# Mutational analysis of a minibinder against lipoprotein NlpI

The target is lipoprotein NlpI from Marine Group I, possibly a single domain of it. The site spans several helices and adjoining loops, where aromatic side chains lie among charged, mostly acidic ones.

Target sequence: MSIDKGKSEGGEHDYSNDDELWALVDGFDDLPEDTSFEMAINYYDNALKIKPDHPVLLYRKGGFLCDADNYEEAIKIMDKILEIDSRYVDALFLKSKILSVIGKTEESKECKDRAEKMKEVLFCNQ

Starting 85-residue minibinder: MSEEEEEKIVEGLEKELESIKKILEENGIKGLLAMPLYNFLDSAHRLKYRAKKAYREVDDEELRERLEKIIEDLEEIIEEVEKVR

Co-folded model of the target and the binder:
Amino acid sequence: MSIDKGKSEGGEHDYSNDDELWALVDGFDDLPEDTSFEMAINYYDNALKIKPDHPVLLYRKGGFLCDADNYEEAIKIMDKILEIDSRYVDALFLKSKILSVIGKTEESKECKDRAEKMKEVLFCNQ
Amino acid sequence: MSEEEEEKIVEGLEKELESIKKILEENGIKGLLAMPLYNFLDSAHRLKYRAKKAYREVDDEELRERLEKIIEDLEEIIEEVEKVR
């Protein structure tokens, strides 16, 4: 086993070497289809104890909350993701979708426009 | 794990890789503008993890070579796209 000390740790997430993260993600997909909402949320809360405030886990929890029609909590999670990483464009798109579903059409459009603009900025800075 | 089960696992991973490649081939980088960017990158990283896990569990040389190809292709895709995140 070698330890790679030559890499900067402050520049980007190392998703390729985060086997623990992807094992947690896969573990949710293995839950029985009849898993209760409370048990499914508990799964994500336990995963977040292992990896606190991890954007991937937060995003997946928010998506699950959205699929379960728990829109206000899903929006809170999307906002938390954006506080951690303001360039997390997928959180903006999901928030826009939720806002549209609950009838807040103007806020949805503003959020979607922000997401589209952010996506253009990200691809221009390649 | 049986040889048939190992083959199905590898075939499944190859089909997922083909889906990822098709998105990029049909639209280039602009294809990512039409889909959730972070979800695409996370799917590529997750698929790489699953291919690495399968590589450790499979003994068949042909299947291991196919898994190595999957991993190599994903490393190339990830390197090219990850700069956006």

All structures and binding effects are computed, and none has been tested experimentally. Each round mutates the baseline, meaning the best design so far.

## Round 1: L33V

Judged against the baseline, L33V confers diminished predicted binding. Leu33, in binder helix 2, packs against target Lys119 and Phe123 and forms a backbone hydrogen bond to Lys119. The variant has no reliable pose, perhaps because the shorter, β-branched valine fills this space poorly. Leu33 stays.

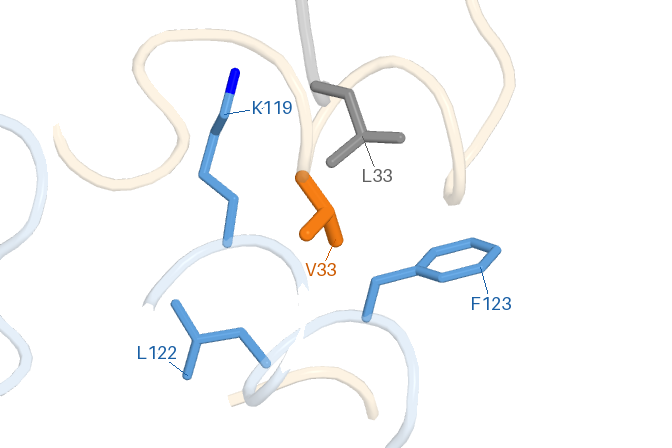
L33V near target Lys119, Leu122 and Phe123, with the old side chain gray, the new one orange and target residues blue. Each close-up shows one of several predicted models, with close polar atoms joined by dashes; a bond that most other predictions lack is treated as absent in the text.

## Round 2: P36K

The P36K variant should bind far less tightly than the baseline, according to the model. Pro36, in the binder loop before helix 3, only grazes target Asp90 and Lys119, yet lysine leaves no dependable pose. Such light contacts do not explain the loss; proline's ring may hold the loop in shape. Pro36 is kept.

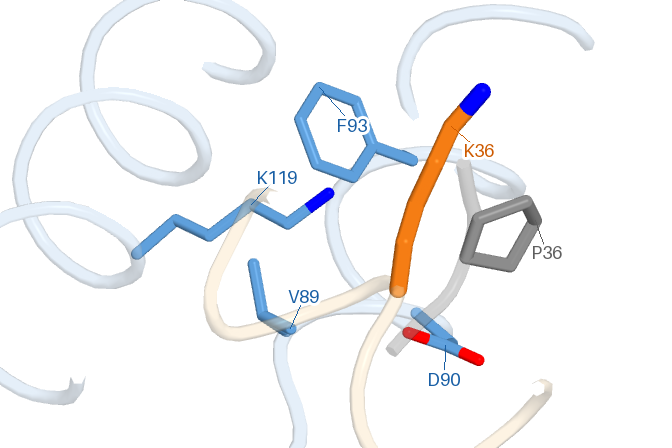
P36K near target Val89, Asp90, Phe93 and Lys119.

## Round 3: N39E

Applied to this binder, N39E is predicted to benefit binding. Asn39, in helix 3, offers only a backbone hydrogen bond to target Asp90. Glu39 keeps that bond and both packs against and hydrogen-bonds to target Tyr59, while binder Tyr38 gains packing on target Arg87. The longer side chain's reach to Tyr59 appears to outweigh its like charge near Asp90. N39E enters the baseline.

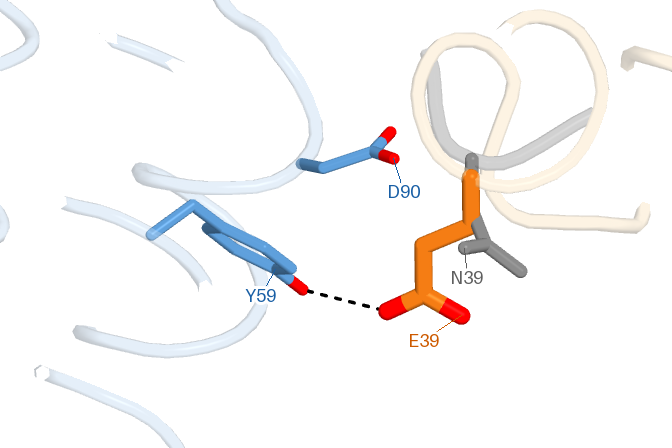
N39E near target Tyr59 and Asp90.

## Round 4: R46Q/E82R

Should the binder carry R46Q/E82R, its predicted affinity falls sharply. Arg46, in helix 3, packs on target Trp22 and Asp26 and forms salt bridges with Asp26 and Asp29, despite lying near target Arg60. Glu82, in helix 4, just brushes target Tyr15. The variant cannot be placed with confidence. Neutral glutamine cannot form the salt bridges, but this pair does not separate the two effects. Both mutations are dropped.

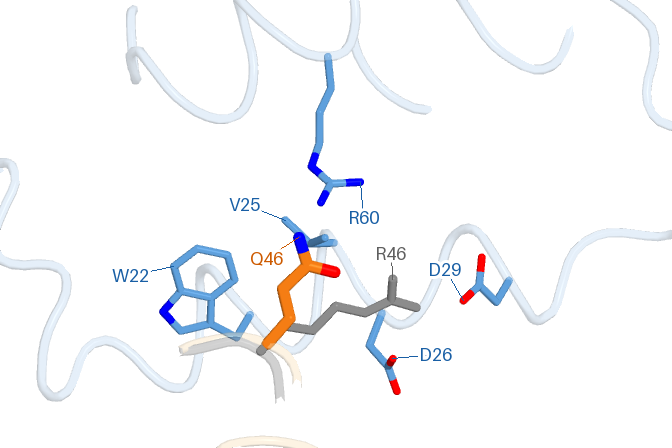
R46Q near target Trp22, Val25, Asp26, Asp29 and Arg60.

## Round 5: P36S

The P36S variant's computed affinity is much lower than the baseline's. Pro36 has only marginal contact with target Asp90, and serine again leaves the pose uncertain. Since a small neutral residue and a long charged one both fare poorly, proline's backbone constraint is a likelier explanation than size or charge. Pro36 remains.

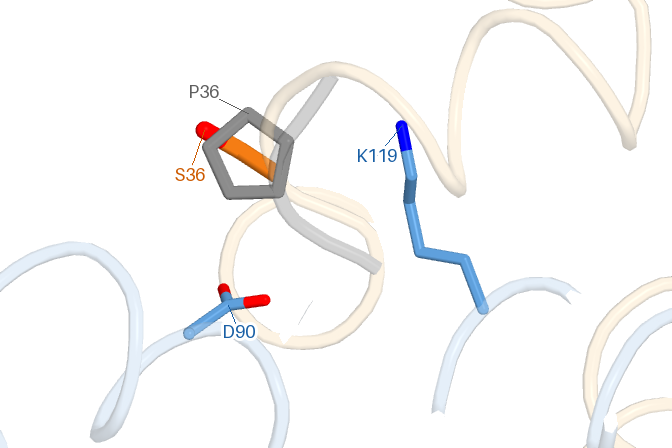
P36S near target Asp90 and Lys119.

## Round 6: L37N/Y49V

Relative to the baseline, L37N/Y49V greatly diminishes predicted binding. In helix 3, Leu37 forms a backbone hydrogen bond to target Asp90, and Tyr49 lies across target Asp19, Trp22, Ala23 and Asp26. No convincing pose emerges. Asparagine makes position 37 polar and valine removes a broad ring, so either could contribute. Neither is adopted.

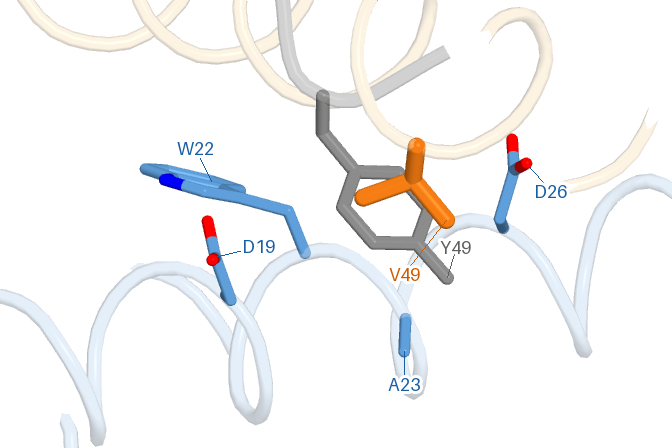
Y49V near target Asp19, Trp22, Ala23 and Asp26.

## Round 7: R50Y/I78M

The R50Y/I78M variant is expected to bind much less tightly than the baseline. Arg50, in helix 3, packs on target Asp26, and Ile78, in helix 4, lightly touches target Ser16. The variant adopts a different pose, in which Tyr50 packs on target Phe37 and hydrogen-bonds to target Asp67, while Met78 has no stable contact. These new contacts apparently do not compensate for leaving the original pose, and the baseline stands.

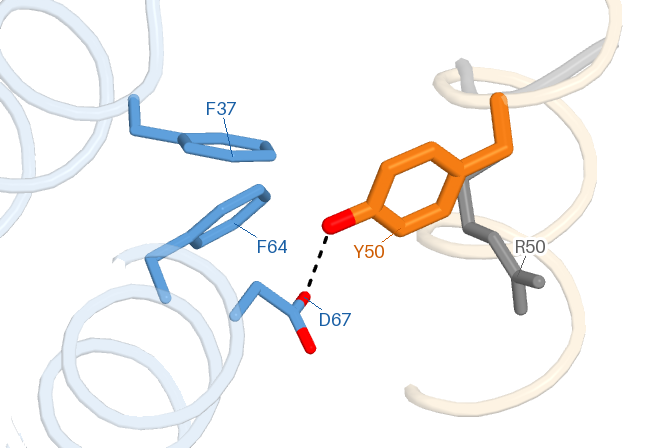
R50Y with target Phe37, Phe64 and Asp67.

## Round 8: A34N

In this binder, A34N is predicted to be roughly neutral for binding. Ala34, in the loop after helix 2, skims target Lys119, and asparagine does the same. The added amide finds no hydrogen-bond partner on the target, consistent with a peripheral position. Ala34 stays in the baseline.

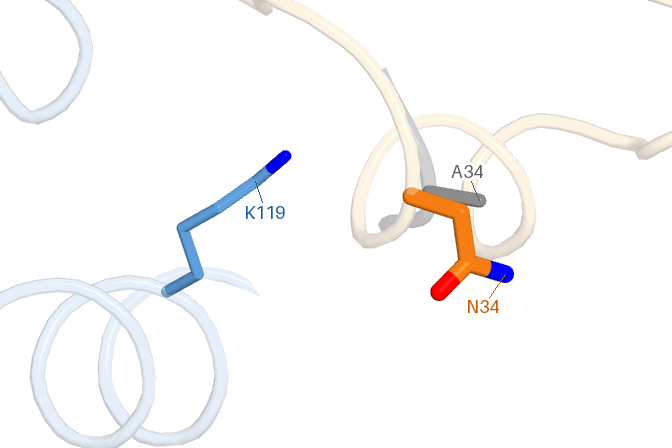
A34N near target Lys119.

## Round 9: Y49V/R50K

With Y49V/R50K, the binder's modeled affinity drops steeply. Tyr49 covers the target patch around Trp22, Arg50 rests on target Asp26, and the variant has no reliable pose. Lysine preserves the positive charge, and both pairs containing Y49V fare poorly, which casts suspicion on the lost ring. Y49V is never tested alone, however. The pair is discarded.

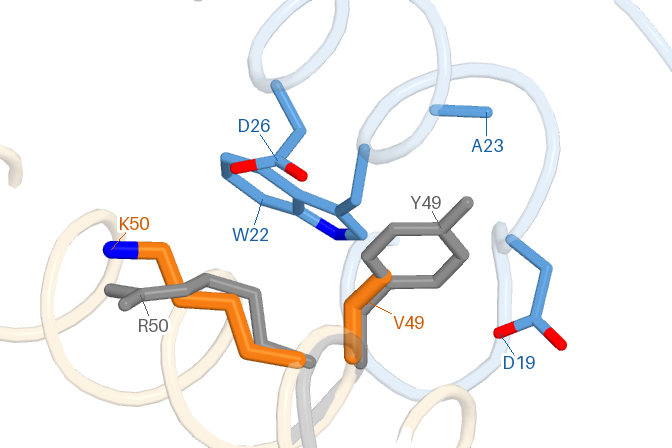
Y49V/R50K near target Asp19, Trp22, Ala23 and Asp26.

## Round 10: Y38K

The predicted affinity of the Y38K variant is far below the baseline's. Tyr38, early in helix 3, packs along target Arg87, Tyr88, Val89 and Asp90. It also hydrogen-bonds to target Asp85 and the Arg87 backbone, and through its own backbone to Asp90. Lysine yields no dependable pose, probably because a flexible cation cannot replace a flat ring tipped with a hydroxyl. Tyr38 is retained.

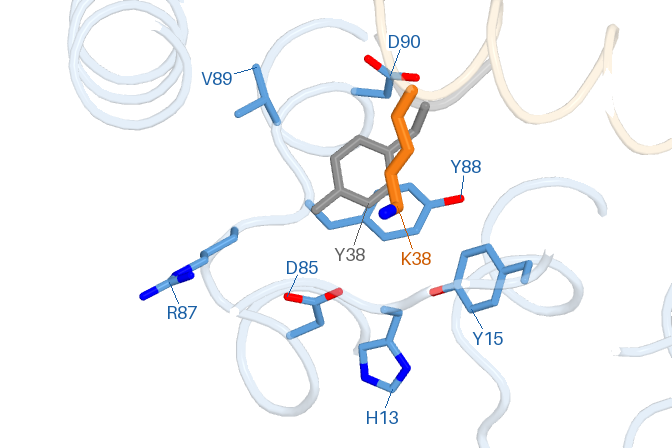
Y38K near target Asp85, Arg87, Tyr88, Val89 and Asp90.

## Round 11: E39M

Judged against the baseline, E39M confers greatly diminished binding in the model. Met39 keeps the backbone hydrogen bond to target Asp90 but loses both the packing and the hydrogen bond that Glu39 makes with target Tyr59. Relieving the like charge near Asp90 does not offset this. Together with Asn39, the result suggests that this position needs both length and a strong hydrogen-bond acceptor. Glu39 stays.

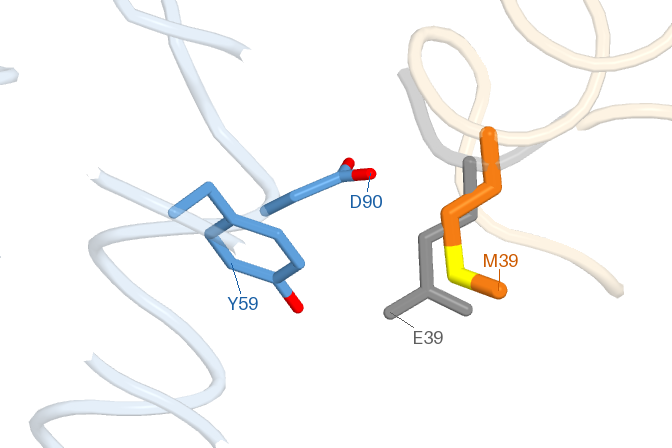
E39M near target Tyr59 and Asp90.

## Round 12: Y38P/R85M

The Y38P/R85M variant should, by prediction, bind far more weakly than the baseline. Tyr38 engages the target stretch from Asp85 to Asp90, and the binder's terminal Arg85 packs on target Tyr15. The variant's placement is uncertain. Proline lacks the aromatic ring, hydroxyl and backbone NH of tyrosine, a plausible cause given round 10, although R85M may contribute. Neither is kept.

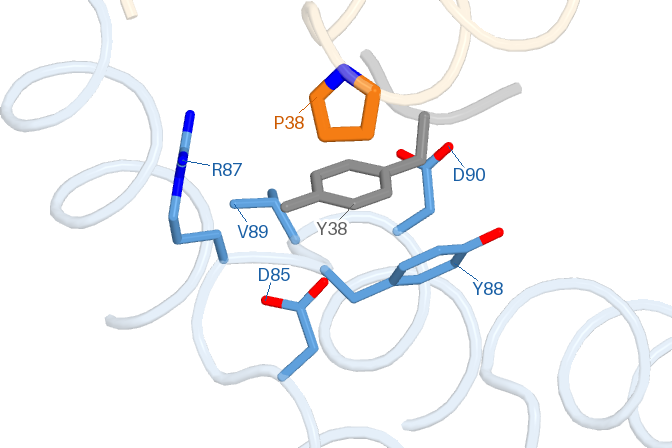
Y38P near target Asp85, Arg87, Tyr88, Val89 and Asp90.

## Round 13: H45S

Applied to this binder, H45S is predicted to be beneficial for binding. His45, in helix 3, packs on target Tyr15, Ser16 and Trp22 and hydrogen-bonds to the Tyr15 backbone. Ser45 keeps only the Ser16 and Trp22 packing, and binder Arg85 also loses Tyr15.

In exchange, binder Lys48 hydrogen-bonds to target Asn17 and binder Ile78 packs on target Ser16, although binder Glu82 now sits near the like-charged target Asp14. The smaller side chain may let this target loop settle against helices 3 and 4. H45S joins the baseline.

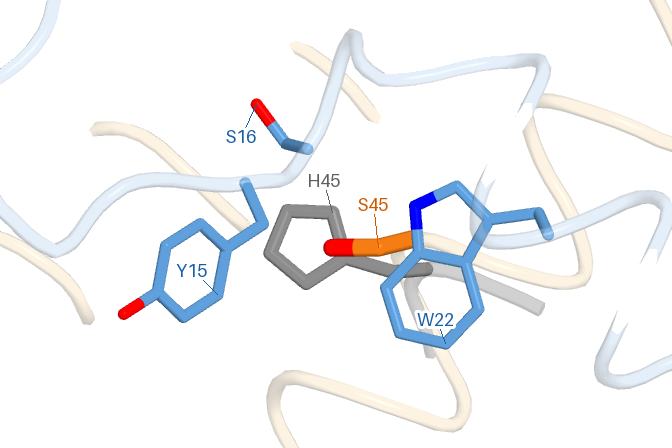
H45S near target Tyr15, Ser16 and Trp22.

## Round 14: L33Y/A34N

Should the binder carry L33Y/A34N, its predicted affinity rises. In the current baseline, Leu33 packs only on target Phe123. Tyr33 packs on both Phe123 and target Lys119 and keeps the backbone hydrogen bond to Lys119, while position 34 still only grazes that lysine. Binder Lys48 gains packing on target Ser16, and binder Leu32 loses its backbone bond to Lys119.

Because A34N alone is about neutral on an earlier baseline, tyrosine is the likelier source of the gain. Its ring may span a surface that valine cannot. Both mutations are carried forward.

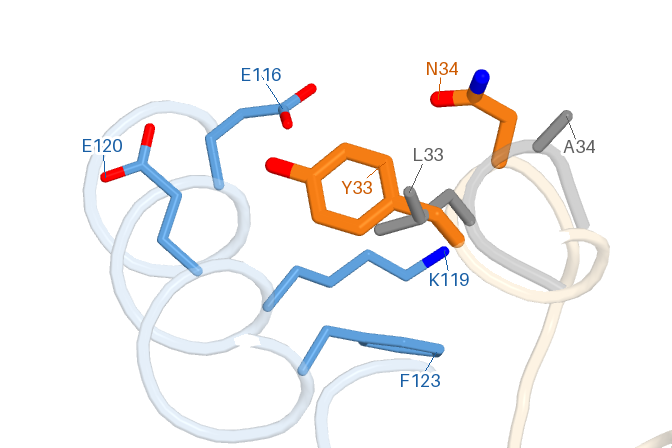
L33Y/A34N near target Glu116, Lys119, Glu120 and Phe123.

## Round 15: I78Y

The I78Y variant's modeled affinity is much lower than the baseline's. Ile78 now packs on target Ser16, and tyrosine leaves no trustworthy pose. A bulky ring may crowd the target loop where it meets helix 4. Ile78 is kept.

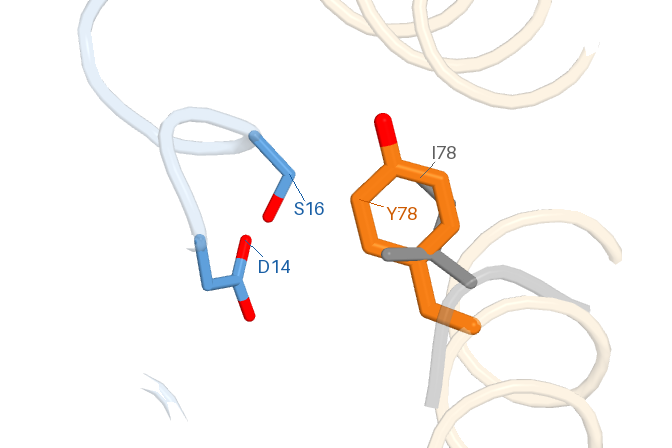
I78Y near target Asp14 and Ser16.

## Round 16: E82R

Compared with the baseline, E82R sharply reduces predicted binding. Glu82 packs on target Asp14 despite their like charges, so arginine might seem complementary, yet the variant has no reliable pose. The contacts do not explain this result, which also cautions against attributing round 4 to R46Q alone. Glu82 remains.

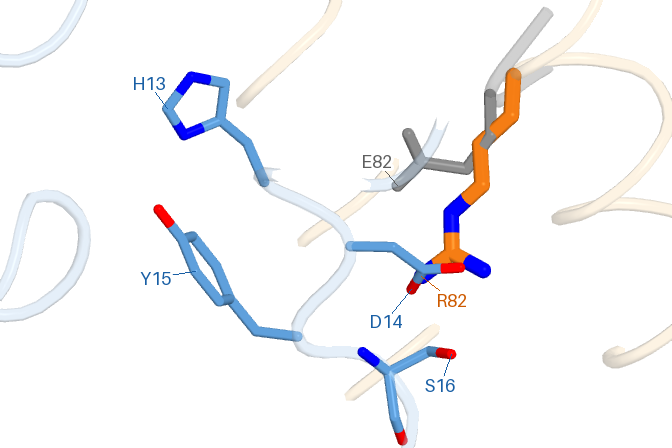
E82R near target His13, Asp14, Tyr15 and Ser16.

## Round 17: L32Y

The L32Y variant is expected to bind far less tightly than the baseline. Leu32, in helix 2, packs on target Phe123, whereas Tyr32 makes only glancing contact, and binder Val84 loses its packing on target Leu122. The larger ring appears to disturb this hydrophobic cluster. Leu32 stays.

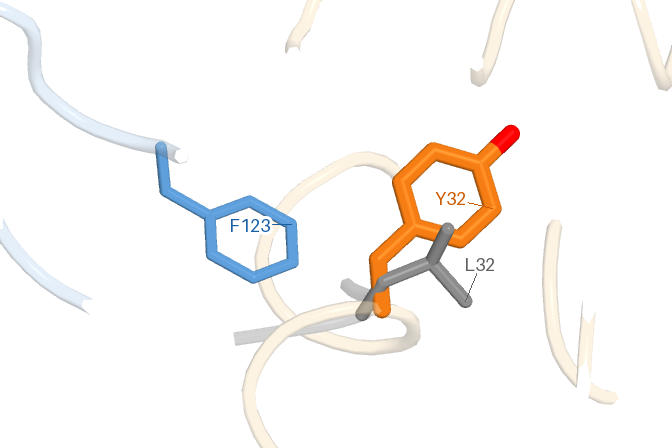
L32Y near target Phe123.

## Final design

The best design is the round 14 variant, carrying L33Y/A34N/N39E/H45S. Its modeled interface is confident, and its predicted binding is far better than that of the starting design.

Final sequence: MSEEEEEKIVEGLEKELESIKKILEENGIKGLYNMPLYEFLDSASRLKYRAKKAYREVDDEELRERLEKIIEDLEEIIEEVEKVR

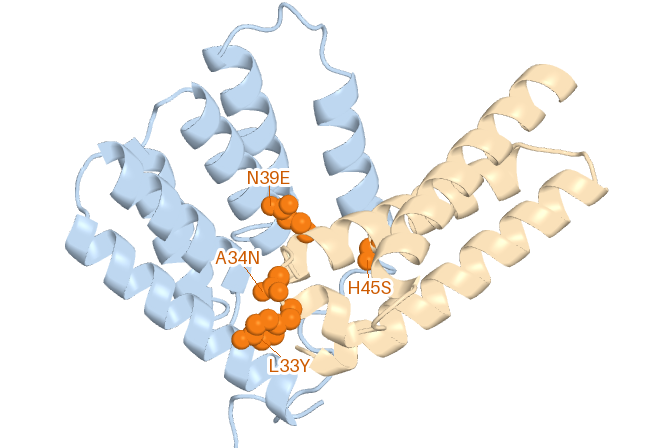
The final complex, with the target pale blue, the binder pale orange and side chains that differ from the start as orange spheres.

## What the target wants from a binder

The predictions favor an interface centered on binder helix 3, with a hydroxyl-bearing ring at position 38 along target Asp85 to Asp90, glutamate at 39 reaching target Tyr59, and a small serine at 45 beside target Ser16 and Trp22. Binder Arg46 pairs with target Asp26 and Asp29, Tyr49 covers target Trp22, and Lys48 and Lys52 meet target Asn17 and Asp19. These four look worth keeping, though none is mutated alone.

Around target Phe123, the models favor aliphatic packing from binder Ile29, Leu32 and Val84, with a broad ring at 33 that also covers target Lys119. Proline is preferred at binder position 36, while 34 accepts alanine or asparagine.

The predictions argue against replacing binder Pro36 or Tyr38, valine at 33, methionine at 39, and tyrosine at 32 or 78. They also disfavor arginine at 82, so a nearby like charge is not by itself a reason to reverse a residue's charge.